# Side-chain swaps at a nanobody interface with PqqA binding protein

This site on PqqA binding protein poses a problem of mixed chemistry. Its helices expose aliphatic and aromatic side chains close to charged ones, while a neighbouring strand offers backbone groups for hydrogen bonding. A binder has to cover the nonpolar surface without leaving polar groups buried and unpartnered.

Target sequence: MDPAAIPALPRGVRLHHDRVRGGWVLLAPERAVTLDPIAHAILSEVDGTRSLAEITGILAARYAAPPEQIAADAAGFLQALHARRFLDLSP

Starting nanobody (VHH) sequence: QLQLVESGGGLVQAGGSLRLSCTASGFSYAMGWFRQGPGKEREFVASIFVIGDITYYADSVKGRFTISRDNAKNTLYLQMNSLKSEDTAVYYCAAQVRVSVDFSLSESYYDYWGKGTRVTVSS

In silico complex, binder last:
Amino acid sequence: MDPAAIPALPRGVRLHHDRVRGGWVLLAPERAVTLDPIAHAILSEVDGTRSLAEITGILAARYAAPPEQIAADAAGFLQALHARRFLDLSP
Amino acid sequence: QLQLVESGGGLVQAGGSLRLSCTASGFSYAMGWFRQGPGKEREFVASIFVIGDITYYADSVKGRFTISRDNAKNTLYLQMNSLKSEDTAVYYCAAQVRVSVDFSLSESYYDYWGKGTRVTVSS
Repeated sequence: MDPAAIPALPRGVRLHHDRVRGGWVLLAPERAVTLDPIAHAILSEVDGTRSLAEITGILAARYAAPPEQIAADAAGFLQALHARRFLDLSP
Repeated sequence: QLQLVESGGGLVQAGGSLRLSCTASGFSYAMGWFRQGPGKEREFVASIFVIGDITYYADSVKGRFTISRDNAKNTLYLQMNSLKSEDTAVYYCAAQVRVSVDFSLSESYYDYWGKGTRVTVSS
């Protein structure tokens, strides 16, 4: 995945706090994905203007996680969402 | 490969307390405890995430058990209070080093497992 790529939530896709189950979901018109806390943290930095490199830098600094590991894991996670059409990437 | 080593198991009287530890060989996003009692399937006990110390507990242990982690030492703890005979089990440490789109509390979420430490609660 290109570090300069800019992820964005497609129209009709949003983060939703599921108060009944006590967690976060990524909602689309006819489907949803249950997010672990790390997945939610990654998606919370997706704003349609930040690149993957910028998102991973924020997460690595905040969680004191190994930078190369969180960059690879965030990239893989976002690519998986893109493949399932829960996420737009540009270019 | 991440390695997990549990310790702290033993024999304890009902109503007593015991503290389990699990030392990990490296970083993980999530760690948890599972247990397998005699003749039973392995079940979720508790989990904790590196983000904000977010924790989850099985209903059977809420208010009695406390999960915590020391991120600097890559060490997971389970403080078990008010122990009951039904808490008798082999306790397993588990860890996840990947980010998942299909989160659950089930054991399938975790890729790495310790060998377990035995806890016996006697009356």

Residues were numbered sequentially along each chain, not by an antibody scheme. Every structure and outcome reflected a computational model's view of the interface, with nothing measured in the laboratory. Each mutant carried a swap in the binder and was compared with the baseline, the best design up to that point.

## S100Y

Binder S100 only grazed target D36, A39 and F77. For binding to the target, S100Y was predicted to be beneficial, and it entered the baseline. The tyrosine touched the same residues just as lightly, but binder Q96 replaced binder Y109 as the hydrogen-bond partner of target D36. The benefit may therefore have been indirect, arising from a rearranged loop.

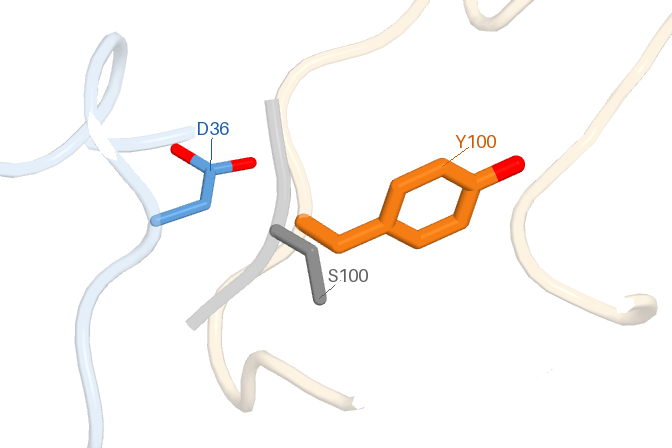
S100Y near target D36, with the old side chain gray, the new one orange and the target in blue. Here and below, any dashes link polar atoms that lie close in one sampled model; the discussion ignores those that don't recur across predictions.

## F103Y

Binder F103 lay against target T34, L35 and D36, sharing a backbone hydrogen bond with T34. Predicted affinity was flat for F103Y, and the swap was not kept. Tyrosine retained the backbone bond and the packing against D36, which apparently sufficed with an aromatic ring in place.

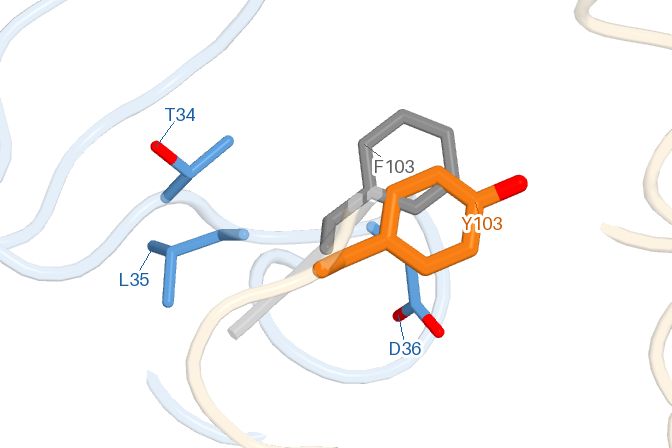
F103Y beside target T34, L35 and D36.

## Y29L

Binder Y29 contacted target I38, I70 and D73 and was hydrogen-bonded to D73. Y29L was classed as affinity-lowering in the prediction and was set aside. Leucine still met I38 and D73 but lost I70 and the hydrogen bond, so either reach or polarity could have mattered.

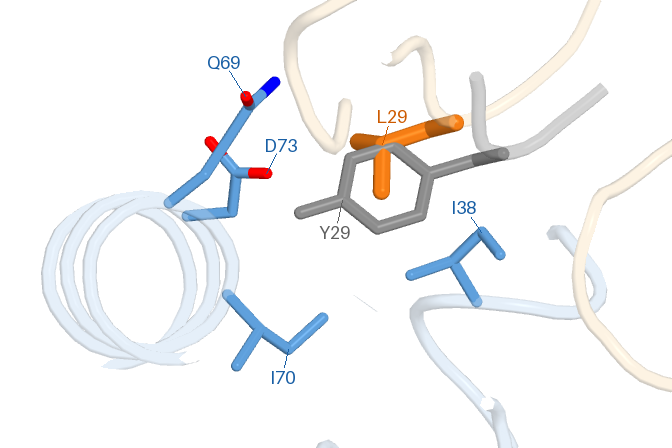
Y29L among target I38, Q69, I70 and D73.

## Y56F

In the baseline, binder Y56 rested on target P37. For Y56F, the model expected binding to hold, and tyrosine stayed. Phenylalanine rested on the same proline, suggesting that the hydroxyl added little.

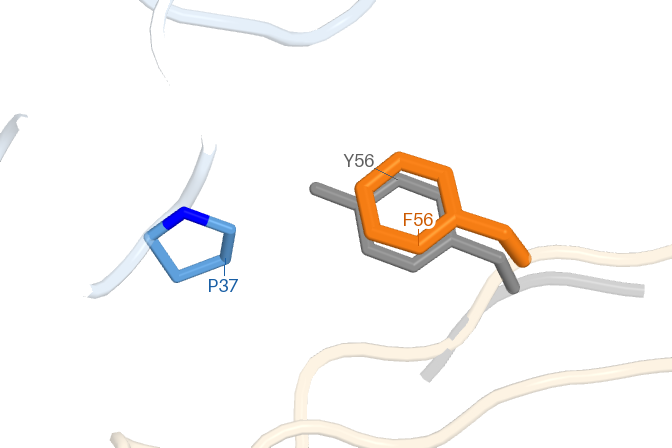
Y56F next to target P37.

## F49I

Binder F49 covered target D36 and P37, where a loop enters a helix. Given F49I, the mutant was expected to fall far short of the baseline in binding, and it was discarded. Isoleucine kept only P37. Although binder V101 gained contact with target V33, binder I51 left P37, binder D102 lost its salt bridge to target R84, and binder F103 lost its backbone bond to target T34. Such scattered losses suggested that the ring helped seat the whole interface.

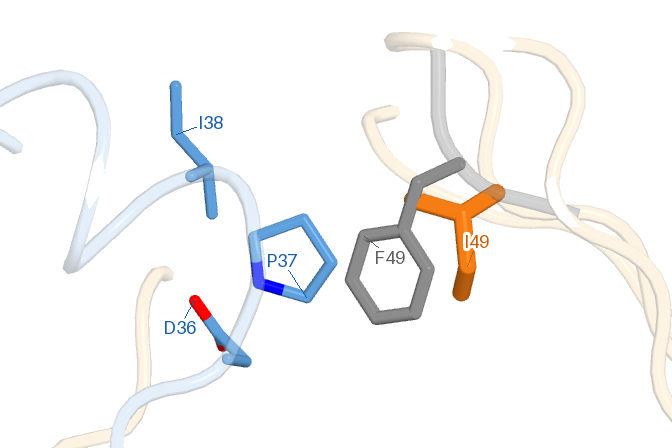
F49I with target D36, P37 and I38.

## D102Q

Binder D102 formed a salt bridge with target R84. With D102Q, predicted binding stayed put, as did the baseline. Glutamine gave up the bridge and merely brushed target V33 and T34. Binder I51 gained target A41, binder V99 exchanged target A39 for D73, and binder Q96 lost its bond to target D36. The bridge seemed dispensable, perhaps because pairing charges carries a cost in shed water.

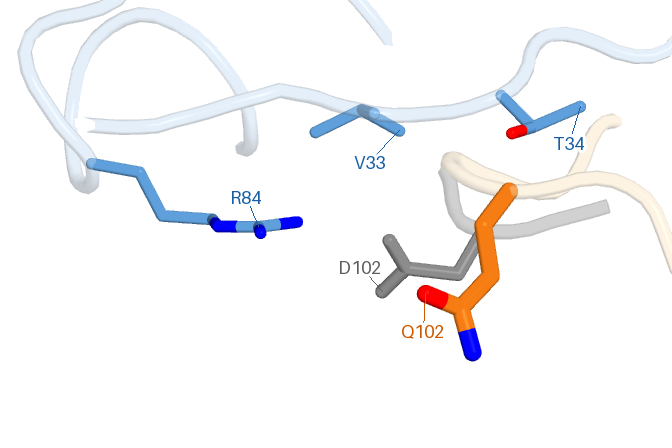
D102Q near target V33, T34 and R84.

## V99L

Binder V99 sat in a hydrophobic patch formed by target helix residues I38, A39, I42 and F77. V99L was predicted to be neutral for binding and was not adopted. Leucine kept I38 and F77 but met target D73 in place of A39 and I42, while binder Q96 lost its bond to target D36. The larger side chain appeared to be accommodated by shifting, without a better fit.

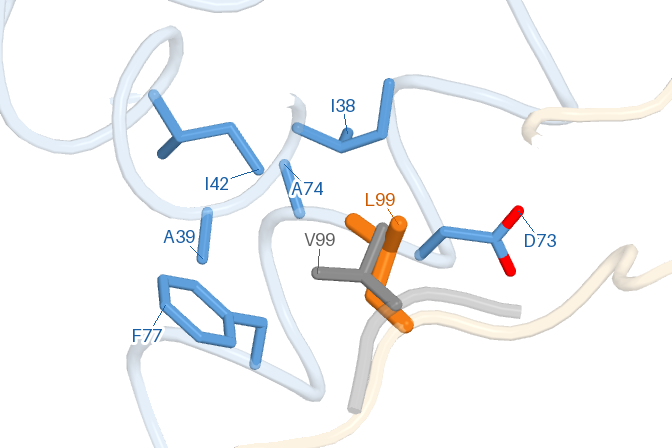
V99L among target I38, A39, I42, D73, A74 and F77.

## F27N

Binder F27 leaned on target loop residues A65 and P66. Predicted affinity was down for F27N, so phenylalanine remained. Asparagine found no lasting contact, and a new one between binder V101 and target R84 did not compensate. A small amide was probably a poor partner for this nonpolar loop.

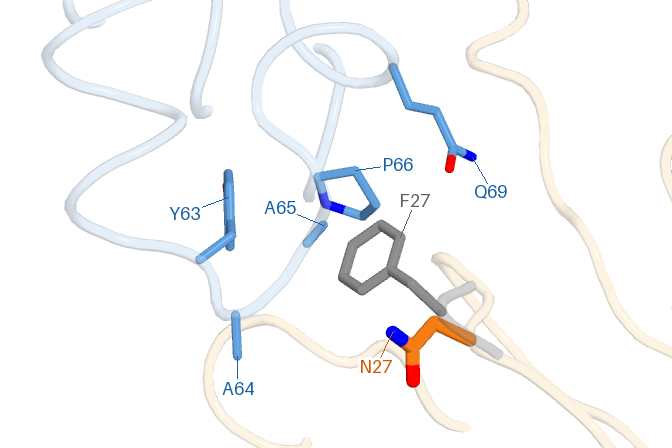
F27N beside target Y63, A64, A65, P66 and Q69.

## I51V

Binder I51 contacted target P37, I38 and Y63. The prediction marked I51V as affinity-enhancing, and the baseline became S100Y+I51V. Valine preserved those contacts and added target A41. Shorter by a methyl group yet still branched, it may have settled more closely against the helix.

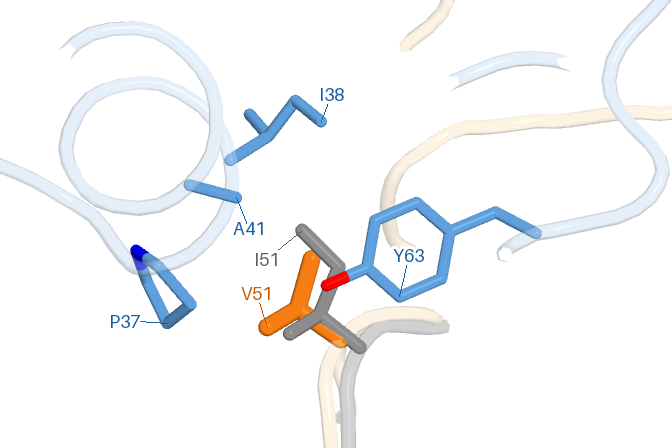
I51V among target P37, I38, A41 and Y63.

## F103L

Binder F103 still spanned target T34, L35 and D36. For F103L, the model expected binding to fall, and the swap was dropped. Leucine kept the backbone bond to T34 but packed only against D36. Binder F49 gained target I38, binder V101 gained a backbone bond to target D36, and binder V99 lost target A39. Tyrosine had shown the same local contacts without penalty, so aromatic shape may have mattered in a way those contacts did not capture.

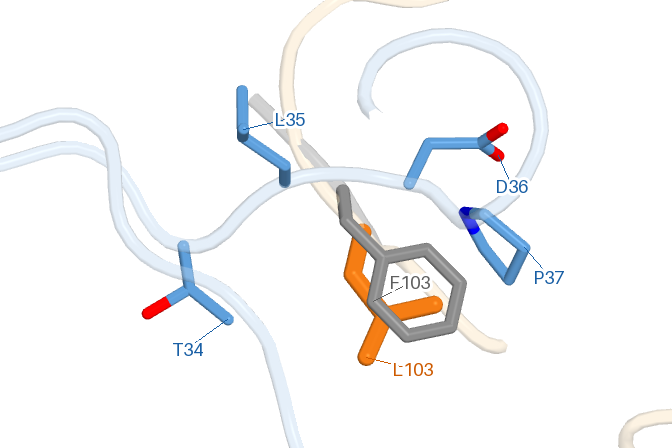
F103L with target T34, L35, D36 and P37.

## V101I

Binder V101 lay on target helix residues F77 and L81. Given V101I, the mutant was expected to equal the baseline in binding, and valine was retained. Isoleucine additionally reached target V33, A80 and R84. There seemed to be room for it, but the contacts did not explain why wider coverage brought no gain.

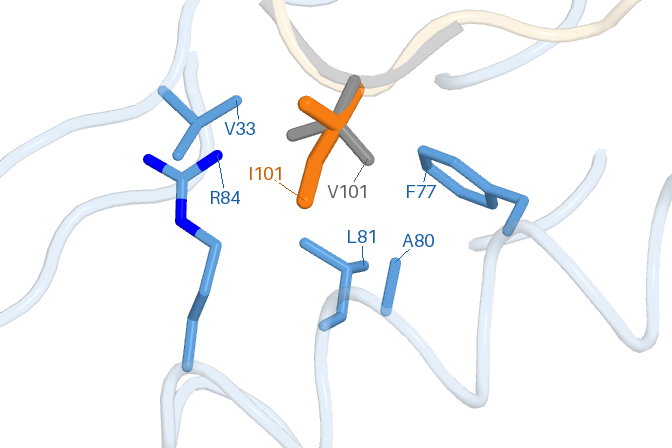
V101I among target V33, F77, A80, L81 and R84.

## D102G

Binder D102 remained paired with target R84. With D102G, predicted binding went up, making S100Y+I51V+D102G the baseline. Glycine lost the salt bridge and only skimmed target V33 and T34, while binder V101 gained contact with R84. Since glutamine had also removed the charge without benefit, glycine's small size or backbone freedom was the likelier cause.

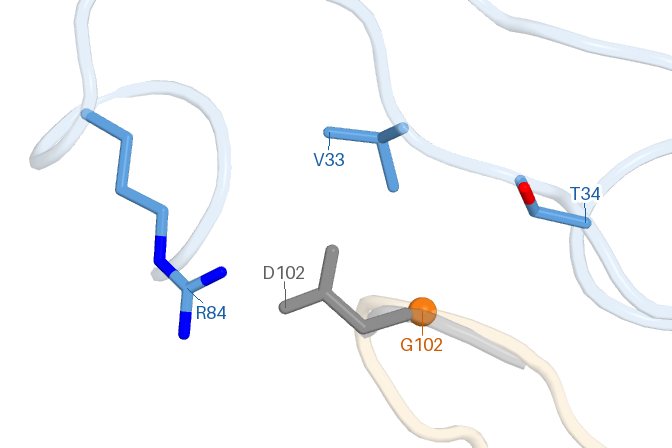
D102G near target V33, T34 and R84.

## F49L

Binder F49 continued to cover target D36 and P37. F49L was predicted to be strongly detrimental to binding and was rejected. Leucine met target P37 and I38 but left D36. Binder G102 gained a backbone bond to target T34, whereas binder Y56, Q96 and V101 lost their respective interactions with target P37, D36 and R84. As with isoleucine, hydrophobicity apparently could not replace the flat ring.

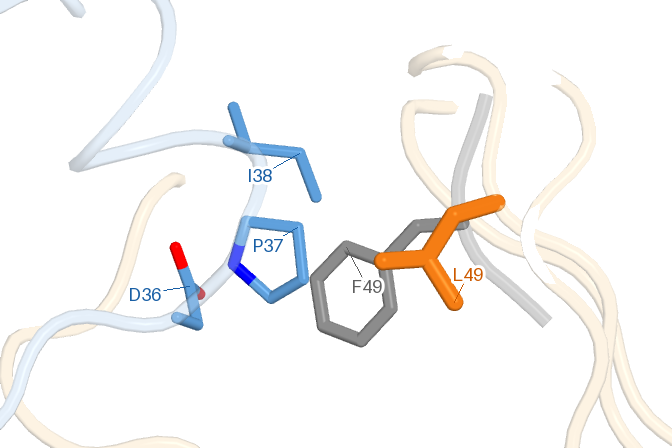
F49L with target D36, P37 and I38.

## V97F

Binder V97 made only glancing contact with target Q69 and D73. Computed affinity was down for V97F, and the baseline stood. Phenylalanine pressed against Q69, but binder Q96 lost its bond to target D36 and binder V101 parted from target R84. The added bulk may have displaced the surrounding loop.

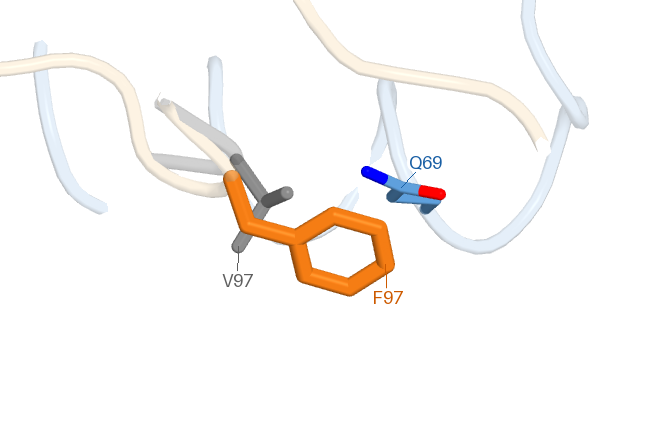
V97F next to target Q69.

## Y29F

Binder Y29 lay against target I38, I70 and D73, with a hydrogen bond to D73. Y29F was modelled as affinity-lowering and was not carried forward. Phenylalanine preserved the packing but lost the bond. Together with the leucine mutant, this pointed to the hydroxyl as a useful partner for the target's carboxylate.

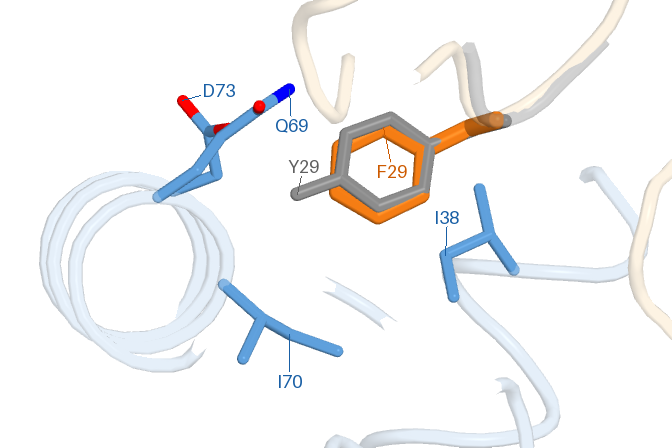
Y29F among target I38, Q69, I70 and D73.

## V51I

Binder V51 contacted target P37, I38, A41 and Y63. For V51I, which restored the starting residue, the model expected binding to fall, so valine stayed. Isoleucine again missed A41, supporting the inference that the smaller side chain fitted better, now also in the presence of binder G102.

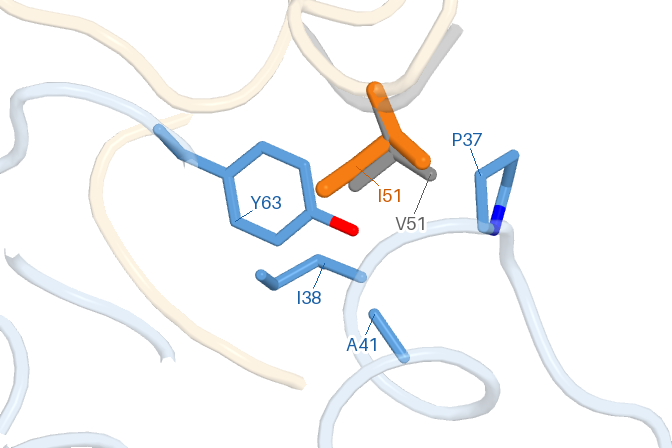
V51I among target P37, I38, A41 and Y63.

## S100Y+I51V+D102G and the preferences of the site

The best design was S100Y+I51V+D102G. Its predicted binding was far better than that of the starting nanobody, and its interface was modelled with confidence.

Final sequence: QLQLVESGGGLVQAGGSLRLSCTASGFSYAMGWFRQGPGKEREFVASIFVVGDITYYADSVKGRFTISRDNAKNTLYLQMNSLKSEDTAVYYCAAQVRVYVGFSLSESYYDYWGKGTRVTVSS

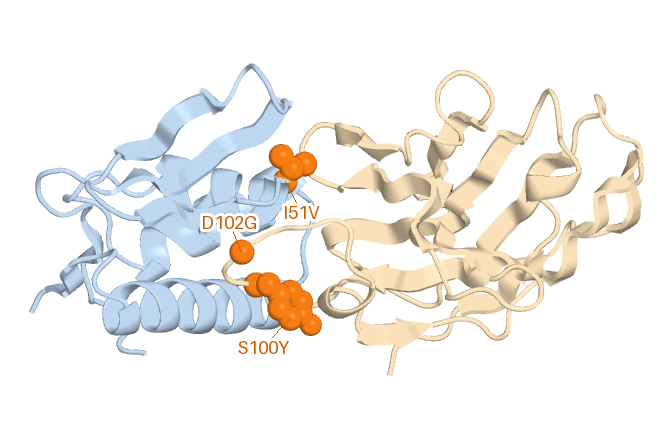
The final complex, with the target pale blue, the binder pale orange and side chains that differ from the start as orange spheres.

The predictions favored a binder anchored by aromatic side chains. Foremost was F49 over target D36 and P37, supported by F27 on the target's A65 and P66 loop, phenylalanine or tyrosine at binder position 103 beside target T34, and Y29, whose hydroxyl could bond to target D73. Either ring served at binder position 56.

Against the target's helices, compact aliphatic residues sufficed. Valine was preferred to isoleucine at binder position 51, and enlarging V99 or V101 brought no predicted gain. In the binder's long loop, the predictions favored tyrosine over serine at 100 and glycine at 102, even at the expense of a salt bridge. They argued against aliphatic replacements at binder positions 49 and 103, a small polar residue at 27, removal of the hydroxyl at 29 and a bulky ring at 97.